# Shaping a nanobody interface against a RidA family protein

The target was a RidA family protein from Actinomycetota. The binding site lay mainly along one helix and the loop following it, with further contacts on nearby loops.

Target sequence: MTERPYSLFRKIDNFVVTSGALGLDPDQYGAKLVEGGVLEQLSAALRNAEGILMEAGLTRKNVFKANMYLTSLDELTSCNELWLKFFEDPRPVRTTVAVLELPRKALVEIELWAHINTPG

Starting nanobody (VHH) sequence: EVQLVESGGGLVQTGDSLRLSCAASGSTGSINFAAWFRQAPGKQRELVARVFVGYPTKYADFAKVRFTISRDTAKQTVYLQMSSLRPEDTAVYYCAVIIGLDGYWGQGTQVTVSS

Predicted complex (target, then binder):
């Protein structure tokens, strides 16, 4: 068993906040990042983040705030195209920043905030 | 189109066992997340158990000893084996899965445990 220094999510009152999700490959037991670049990692990170939400009984439709951490903004336009396919209206508000480094040398990390009664 | 169909519910007596099934038809992707939830009348839906590839299997406290979640990837089916059932286990049980990038919820199956 692997001990983690943090929860996958916390539910306080009607809010759910996810742990940061990386583009880890579920087929390799989450041991490695998926192959490819930031778009492949973003796709996997969003899938992993939704798994965390579904464990809490929610879906992407409950998300009202997202933080997207990138190691470079060079491909932000392409990331936005993928983002628009994942989140339909009303979309969460989003903060996007470039950071020096992410765990596992990941290219992207996603943090989601959701509310139990948020209409999709 | 992916459809989830839960089955295996019904009316049983205290102490009985049941096996719930959740079959995902119309899908060819891997099931990366699978969970069972339950909702009793007047209560919020609550997690029973989940399998999340890359993470340890998780059970609610009431389920840790008595219930077992499993997957049969070849059949695209998720199971919940329930043992030593009690009246407080009476609820509608819902299956949830993620296949590819999309999450799906089943329609629910009723489990009623009589005294």
């Amino acid at each position: 068993m692997t001990e983690r220094p943090y929860s996958l999510f916390r539910k306080i009152d009607n809010f759910v906040v996810t742990s940061g999700a990386l583009g880890l490959d579920p087929d390799q037991y989450g041991a490695k990042l998926v192959e490819g670049g930031v778009l492949e990692q973003l796709s996997a990170a969003l899938r992993n983040a939704e798994g965390i939400l579904m464990e809490a009984g929610l879906t992407r439709k409950n998300v009202f705030k997202a933080n997207m951490y990138l190691t470079s903004l060079d491909e932000l336009t392409s990331c936005n195209e993928l983002w628009l396919k994942f989140f339909e209206d009303p979309r969460p508000v989003r903060t996007t920043v470039a950071v020096l480094e992410l765990p596992r040398k990941a290219l992207v990390e996603i943090e989601l905030w959701a509310h139990i009664n948020t209409p999709g | 189109e992916v459809q989830l169909v839960e089955s295996g519910g019904g009316l049983v007596q205290t102490g009985d066992s049941l096996r719930l099934s959740c079959a995902a038809s119309g899908s060819t992707g891997s099931i990366n997340f699978a969970a069972w939830f339950r909702q009793a009348p007047g209560k919020q839906r609550e997690l029973v158990a989940r399998v999340f590839v890359g993470y340890p299997t998780k059970y609610a406290d009431f389920a840790k000893v008595r219930f077992t979640i499993s997957r049969d990837t070849a059949k695209q089916t998720v199971y919940l084996q329930m043992s030593s059932l009690r009246p407080e286990d009476t609820a509608v049980y819902y299956c949830a899965v993620i296949i590819g990038l999309d999450g799906y919820w089943g329609q629910g199956t009723q489990v009623t445990v009589s005294s």

The effect of each sequence change was inferred by modelling, so structures and outcomes alike were computed, not measured. Each design was built on the best one so far, called the reference, and compared with it. Residues were numbered sequentially along each chain, not by an antibody scheme.

## CDR2 and CDR3 along the helix

The first design carried p.Ile98Val in CDR3, where isoleucine had rested on the target's Glu50 and Met54. With this substitution present, the binder's hold was predicted to stay about the same, and the reference was retained. Valine reached both residues, suggesting that isoleucine's extra carbon added little.

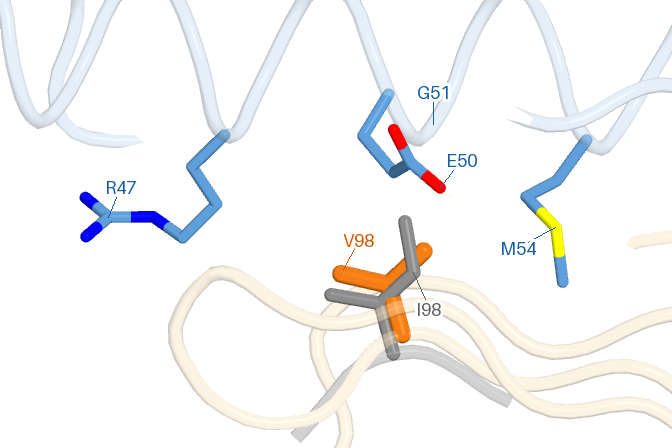
The p.Ile98Val site, with the old side chain gray, the new one orange, and target Arg47, Glu50, Gly51 and Met54 blue. The close-ups each come from a single predicted structure, whose polar contacts are dashed; the description keeps to bonds found in a majority of the models.

In CDR2, p.Phe52Tyr added a hydroxyl to a ring lying against target Asn48, Gly51 and Ile52. The prediction was weaker binding than the reference, so phenylalanine stayed. Tyrosine could not be placed reliably; perhaps its hydroxyl found no room so near the helix.

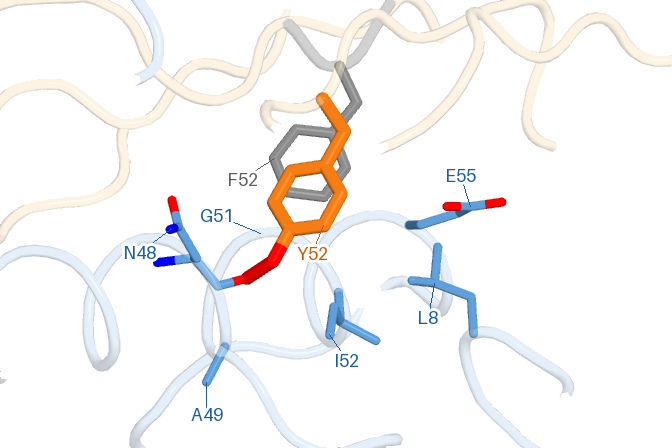
The p.Phe52Tyr site with target Asn48, Gly51, Ile52 and Glu55.

The substitution p.Gly103Ser replaced a CDR3 glycine that only grazed target Glu50 and Met54. Against the target, the serine form was predicted to perform better, and it became the reference. Serine hydrogen-bonded to Glu50 and leaned on Met54, probably making use of space that glycine had left empty.

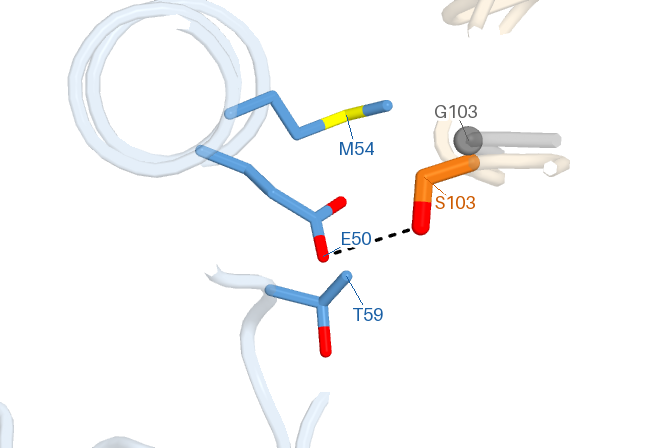
The p.Gly103Ser site with target Glu50, Met54 and Thr59.

Next, p.Arg50Tyr removed a CDR2 arginine that lay against target Glu55 and formed a salt bridge with it. With tyrosine present, the modelled hold loosened greatly, and the design was dropped. No dependable pose emerged, but a neutral ring could not supply the charge pairing, a likely cause.

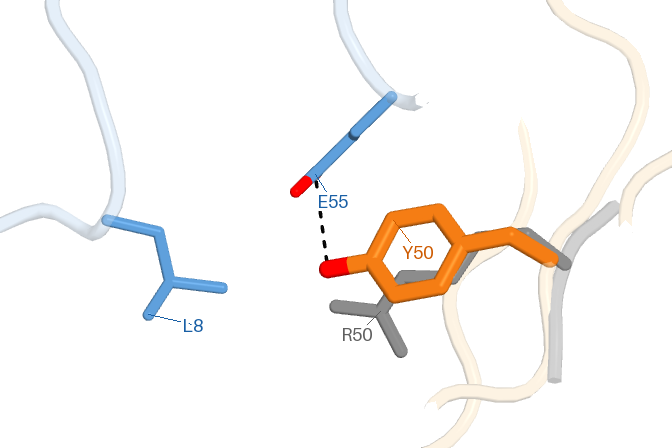
The p.Arg50Tyr site with target Leu8 and Glu55.

In CDR3, p.Tyr104Ser shortened a residue that scarcely reached target Met54. The computed verdict was improved binding, and serine joined the reference. It touched Met54 just as faintly, so the contacts did not explain the gain.

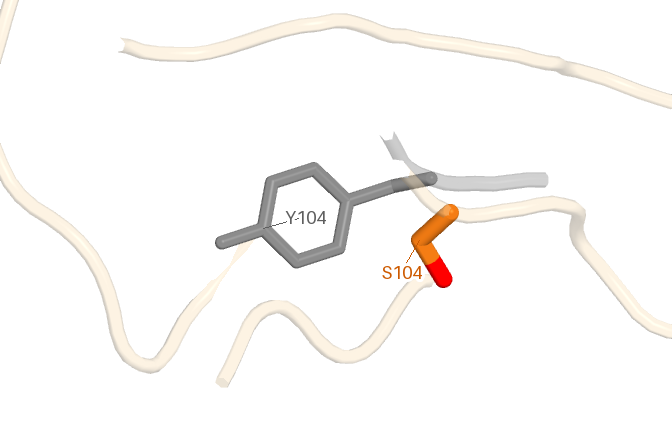
The p.Tyr104Ser site, with no target residue near enough to draw.

## The helix and its flanking loops

The substitution p.Tyr55Ile altered a CDR2 tyrosine resting on Arg4 and Leu8, near the target's N-terminus. The isoleucine form was predicted to perform worse than the reference and was set aside. It only brushed Arg4, and binder Leu101 lost contact with target Ser43. The longer, flatter ring probably spanned this patch better.

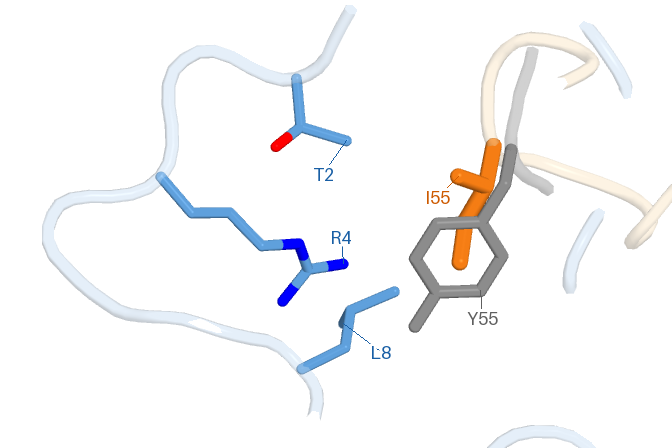
The p.Tyr55Ile site with target Thr2, Arg4 and Leu8.

One design combined p.Arg50Leu with p.Ile98Val. The arginine had paired with target Glu55, while the isoleucine by then touched target Arg47, Glu50 and Met54. With both substitutions present, the predicted hold loosened sharply, and neither was adopted. Neither new residue could be positioned with confidence. Because valine alone had been neutral earlier, the missing salt bridge was the likelier cause.

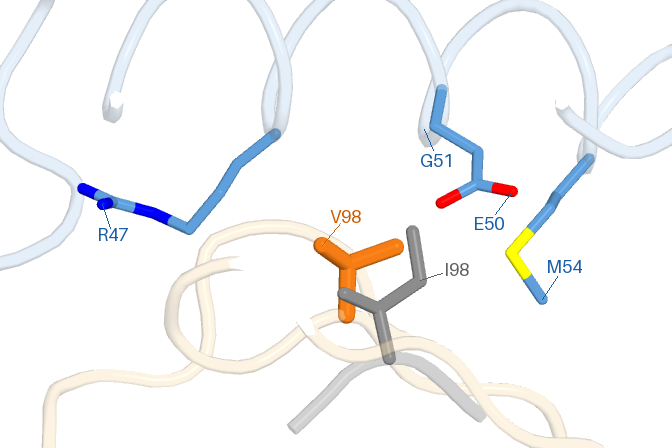
The p.Ile98Val site with target Arg47, Glu50, Gly51 and Met54.

In CDR1, p.Asn32His replaced an asparagine lying against target Arg47. Predicted binding improved, making this design the reference. Histidine kept that contact and hydrogen-bonded to target Arg47 and Asn48. Its ring, able to donate and accept hydrogen bonds, plausibly suited this polar stretch.

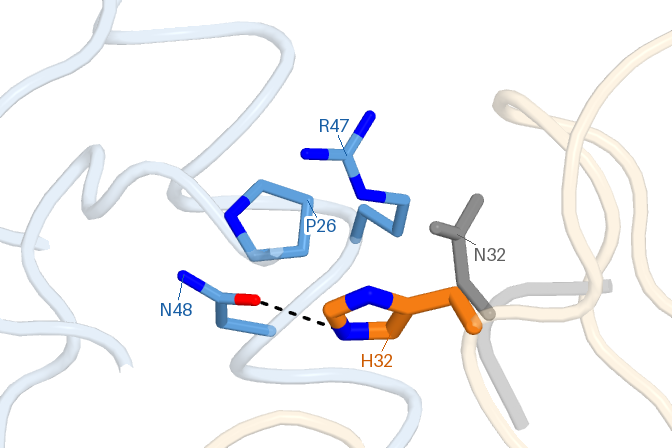
The p.Asn32His site with target Pro26, Arg47 and Asn48.

The substitution p.Leu101Ser trimmed a CDR3 leucine that contacted target Ser43, Arg47 and Phe86 and made a backbone hydrogen bond to target Arg60. The serine form was modelled on a par with the reference, so leucine remained. Serine kept only a faint contact with Arg60, and the structure did not show why losing so much cost so little.

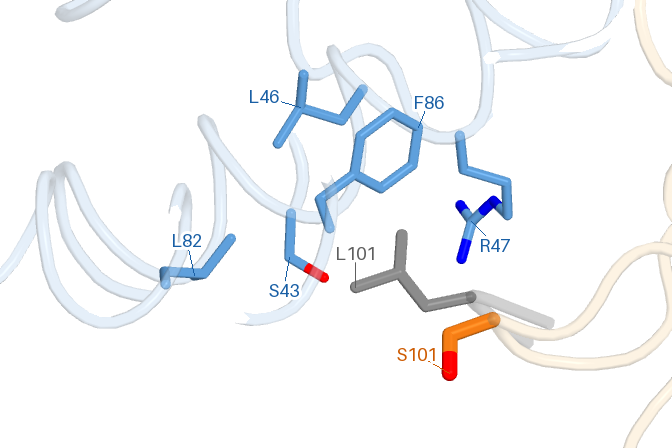
The p.Leu101Ser site with target Ser43, Leu46, Arg47 and Phe86.

With p.Phe52Arg, a charged chain replaced the CDR2 ring covering target Gly51 and Ile52. The binder's hold was expected to loosen with arginine present, and the reference stood. Arginine kept both contacts, hydrogen-bonded to the backbone of target Asn48 and formed a salt bridge with target Glu55, while binder Tyr55 lost target Leu8. The new polar bonds may not have repaid the cost of stripping water from a charge and giving up the ring.

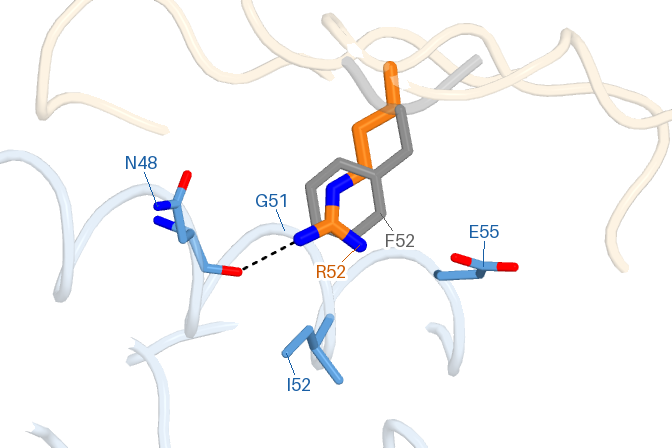
The p.Phe52Arg site with target Asn48, Gly51, Ile52 and Glu55.

## Around target Arg47, Gly51 and Met54

Another design paired p.Ile98Val with p.Gly100Glu in CDR3. The isoleucine had touched target Arg47, Glu50 and Met54, and the glycine had hardly reached Arg47. The prediction was stronger binding, and both substitutions entered the reference. Glutamate formed a salt bridge with Arg47, while valine kept Glu50 and Met54. Binder Leu101 also gained contact with target Leu46, as did binder Ser103 through added packing against Glu50. Given valine's earlier neutrality, the charge pair was the likelier contributor, although glutamate was never tried alone.

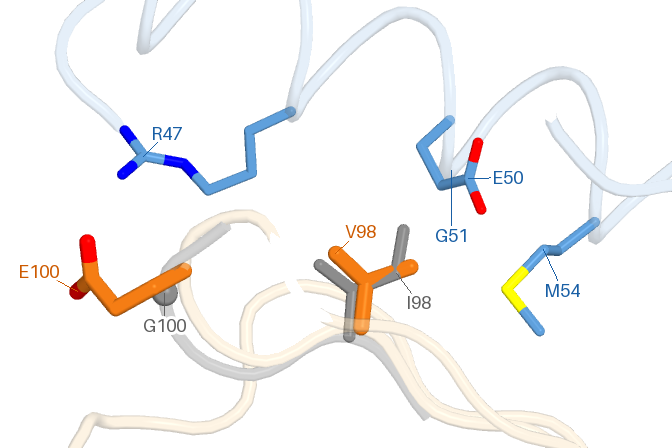
The p.Ile98Val and p.Gly100Glu sites with target Arg47, Glu50, Gly51 and Met54.

In CDR1, p.His32Tyr came with p.Phe33Tyr. The histidine had hydrogen-bonded to target Arg47 and Asn48, and the phenylalanine had covered target Gly51, Met54 and Glu55. The double-tyrosine form was predicted to perform far worse than the reference and was discarded. Binder Tyr32 touched target Pro26 and Arg47 without those hydrogen bonds, while Tyr33 kept the old contacts and bonded to the backbone of Glu55. Contacts appeared elsewhere, but binder Phe37 lost target Gly57 and binder Leu101 lost target Leu46. Losing histidine's bonds may have mattered, though the two substitutions could not be separated.

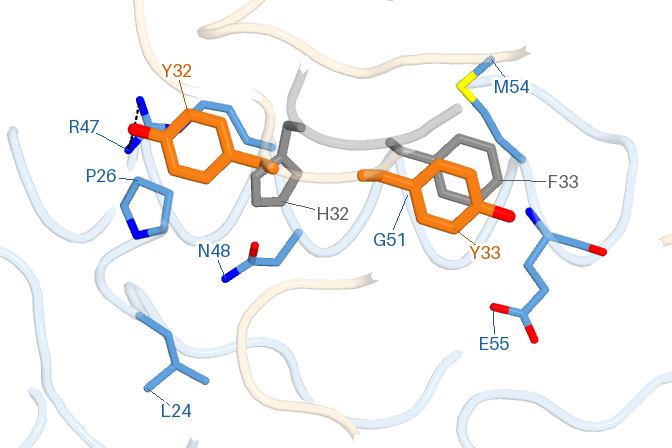
The p.His32Tyr and p.Phe33Tyr sites with target Pro26, Arg47, Asn48, Met54 and Glu55.

Together, p.His32Asn and p.Ser103Gly restored two starting residues, replacing the histidine bonded to target Arg47 and Asn48 and the serine bonded to target Glu50. With both present, the computed hold loosened greatly, so the reference was kept. Asparagine lay against target Pro26 and Arg47 without hydrogen bonds, glycine merely skimmed the surface, and binder Val98 lost Glu50. Removing polar anchors from two loops probably compounded the damage.

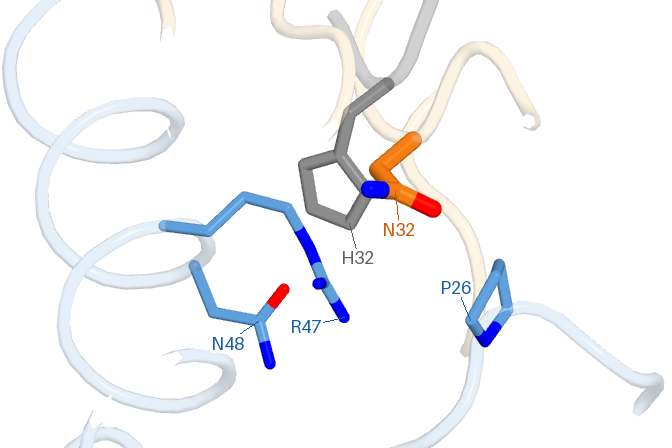
The p.His32Asn site of the double substitution with target Pro26, Arg47 and Asn48.

Then p.His32Asn alone replaced the same partner of target Arg47 and Asn48. Predicted binding weakened relative to the reference, and histidine stayed. Asparagine hydrogen-bonded to Asn48 but only rested on Arg47, suggesting that bonding to both mattered. The milder loss implied that removing binder Ser103 had also hurt the previous design.

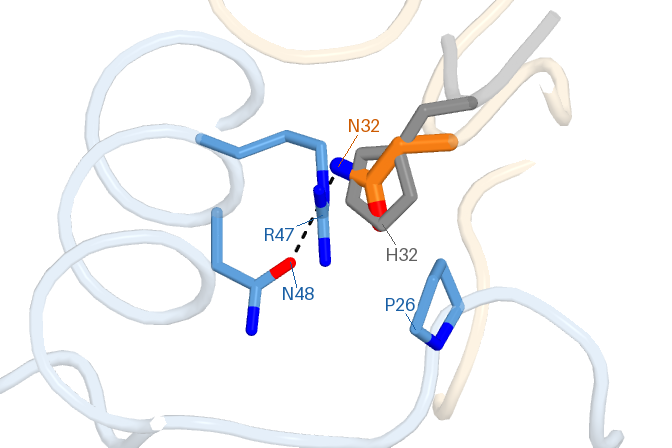
The p.His32Asn site with target Pro26, Arg47 and Asn48.

The substitution p.Phe52Leu put a branched hydrophobic chain in place of the ring over target Gly51 and Ile52. The leucine form performed far worse than the reference in the prediction and was rejected. It touched target Leu8 and Gly51 but not Ile52. CDR1 gained contacts, whereas binder Phe37 lost target Gly57 and binder Leu101 lost target Ser43 and Leu46. The flat ring may have helped seat the whole binder, which hydrophobicity alone could not do.

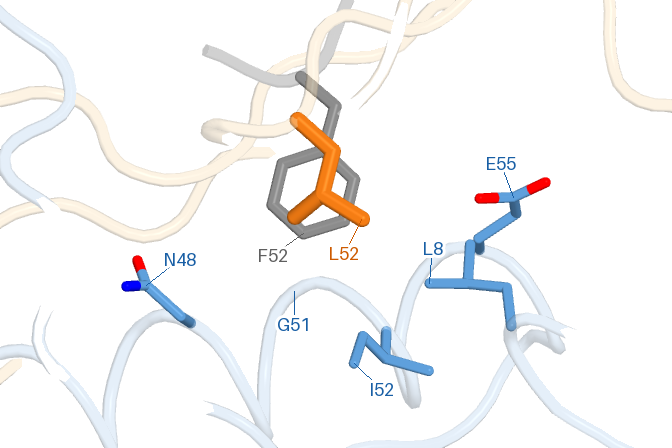
The p.Phe52Leu site with target Leu8, Gly51 and Ile52.

In CDR3, p.Ser103Asn enlarged the serine that bonded to target Glu50 and lay against Met54. With asparagine present, the hold was predicted to loosen, and serine remained. Asparagine preserved those contacts and reached target Thr59. Binder Phe52 gained target Leu8, while binder Leu101 lost target Ser43. The contacts gave no clear reason, though extra bulk may have nudged the loop.

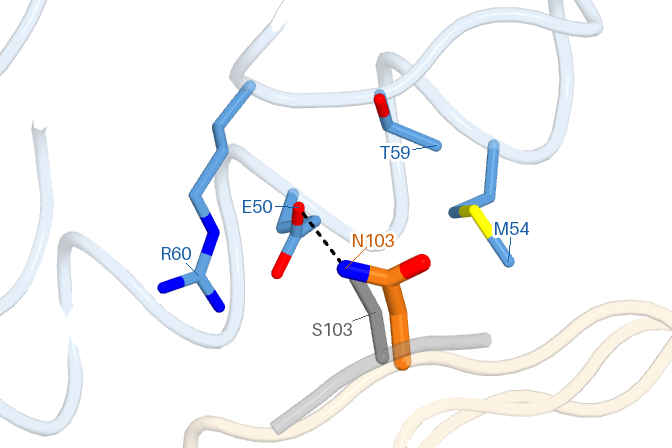
The p.Ser103Asn site with target Glu50, Met54, Thr59 and Arg60.

## The whole interface

The best design carried p.Asn32His, p.Ile98Val, p.Gly100Glu, p.Gly103Ser and p.Tyr104Ser. It was predicted to bind far better than the starting nanobody, with a confidently modelled interface.

Final nanobody sequence: EVQLVESGGGLVQTGDSLRLSCAASGSTGSIHFAAWFRQAPGKQRELVARVFVGYPTKYADFAKVRFTISRDTAKQTVYLQMSSLRPEDTAVYYCAVVIELDSSWGQGTQVTVSS

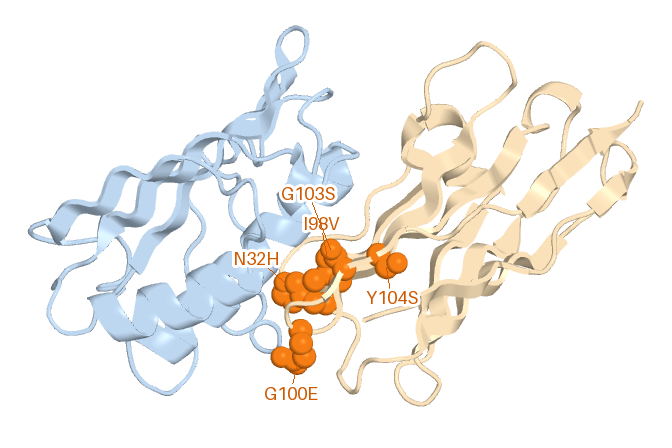
The final complex, with the target pale blue, the binder pale orange and side chains differing from the start as orange spheres.

The predictions favored aromatic rings over the helix at target Gly51, supplied by binder Phe33 and Phe52, with binder Tyr55 covering target Arg4 and Leu8. Around these, they favored complementary charges: binder Arg50 against target Glu55 and, probably, binder Glu100 against target Arg47. They also preferred histidine at binder position 32, bonding to target Arg47 and Asn48, and a small hydrogen-bonding serine at 103, facing target Glu50. Serine was preferred to tyrosine at 104 for unclear reasons, while 98 accepted isoleucine or valine and 101 leucine or serine.

The changes to avoid, by these predictions, were removing the binder's positive charge at 50, exchanging Phe52 for tyrosine, arginine or leucine, replacing Tyr55 with isoleucine, giving up His32, and moving Ser103 to glycine or asparagine.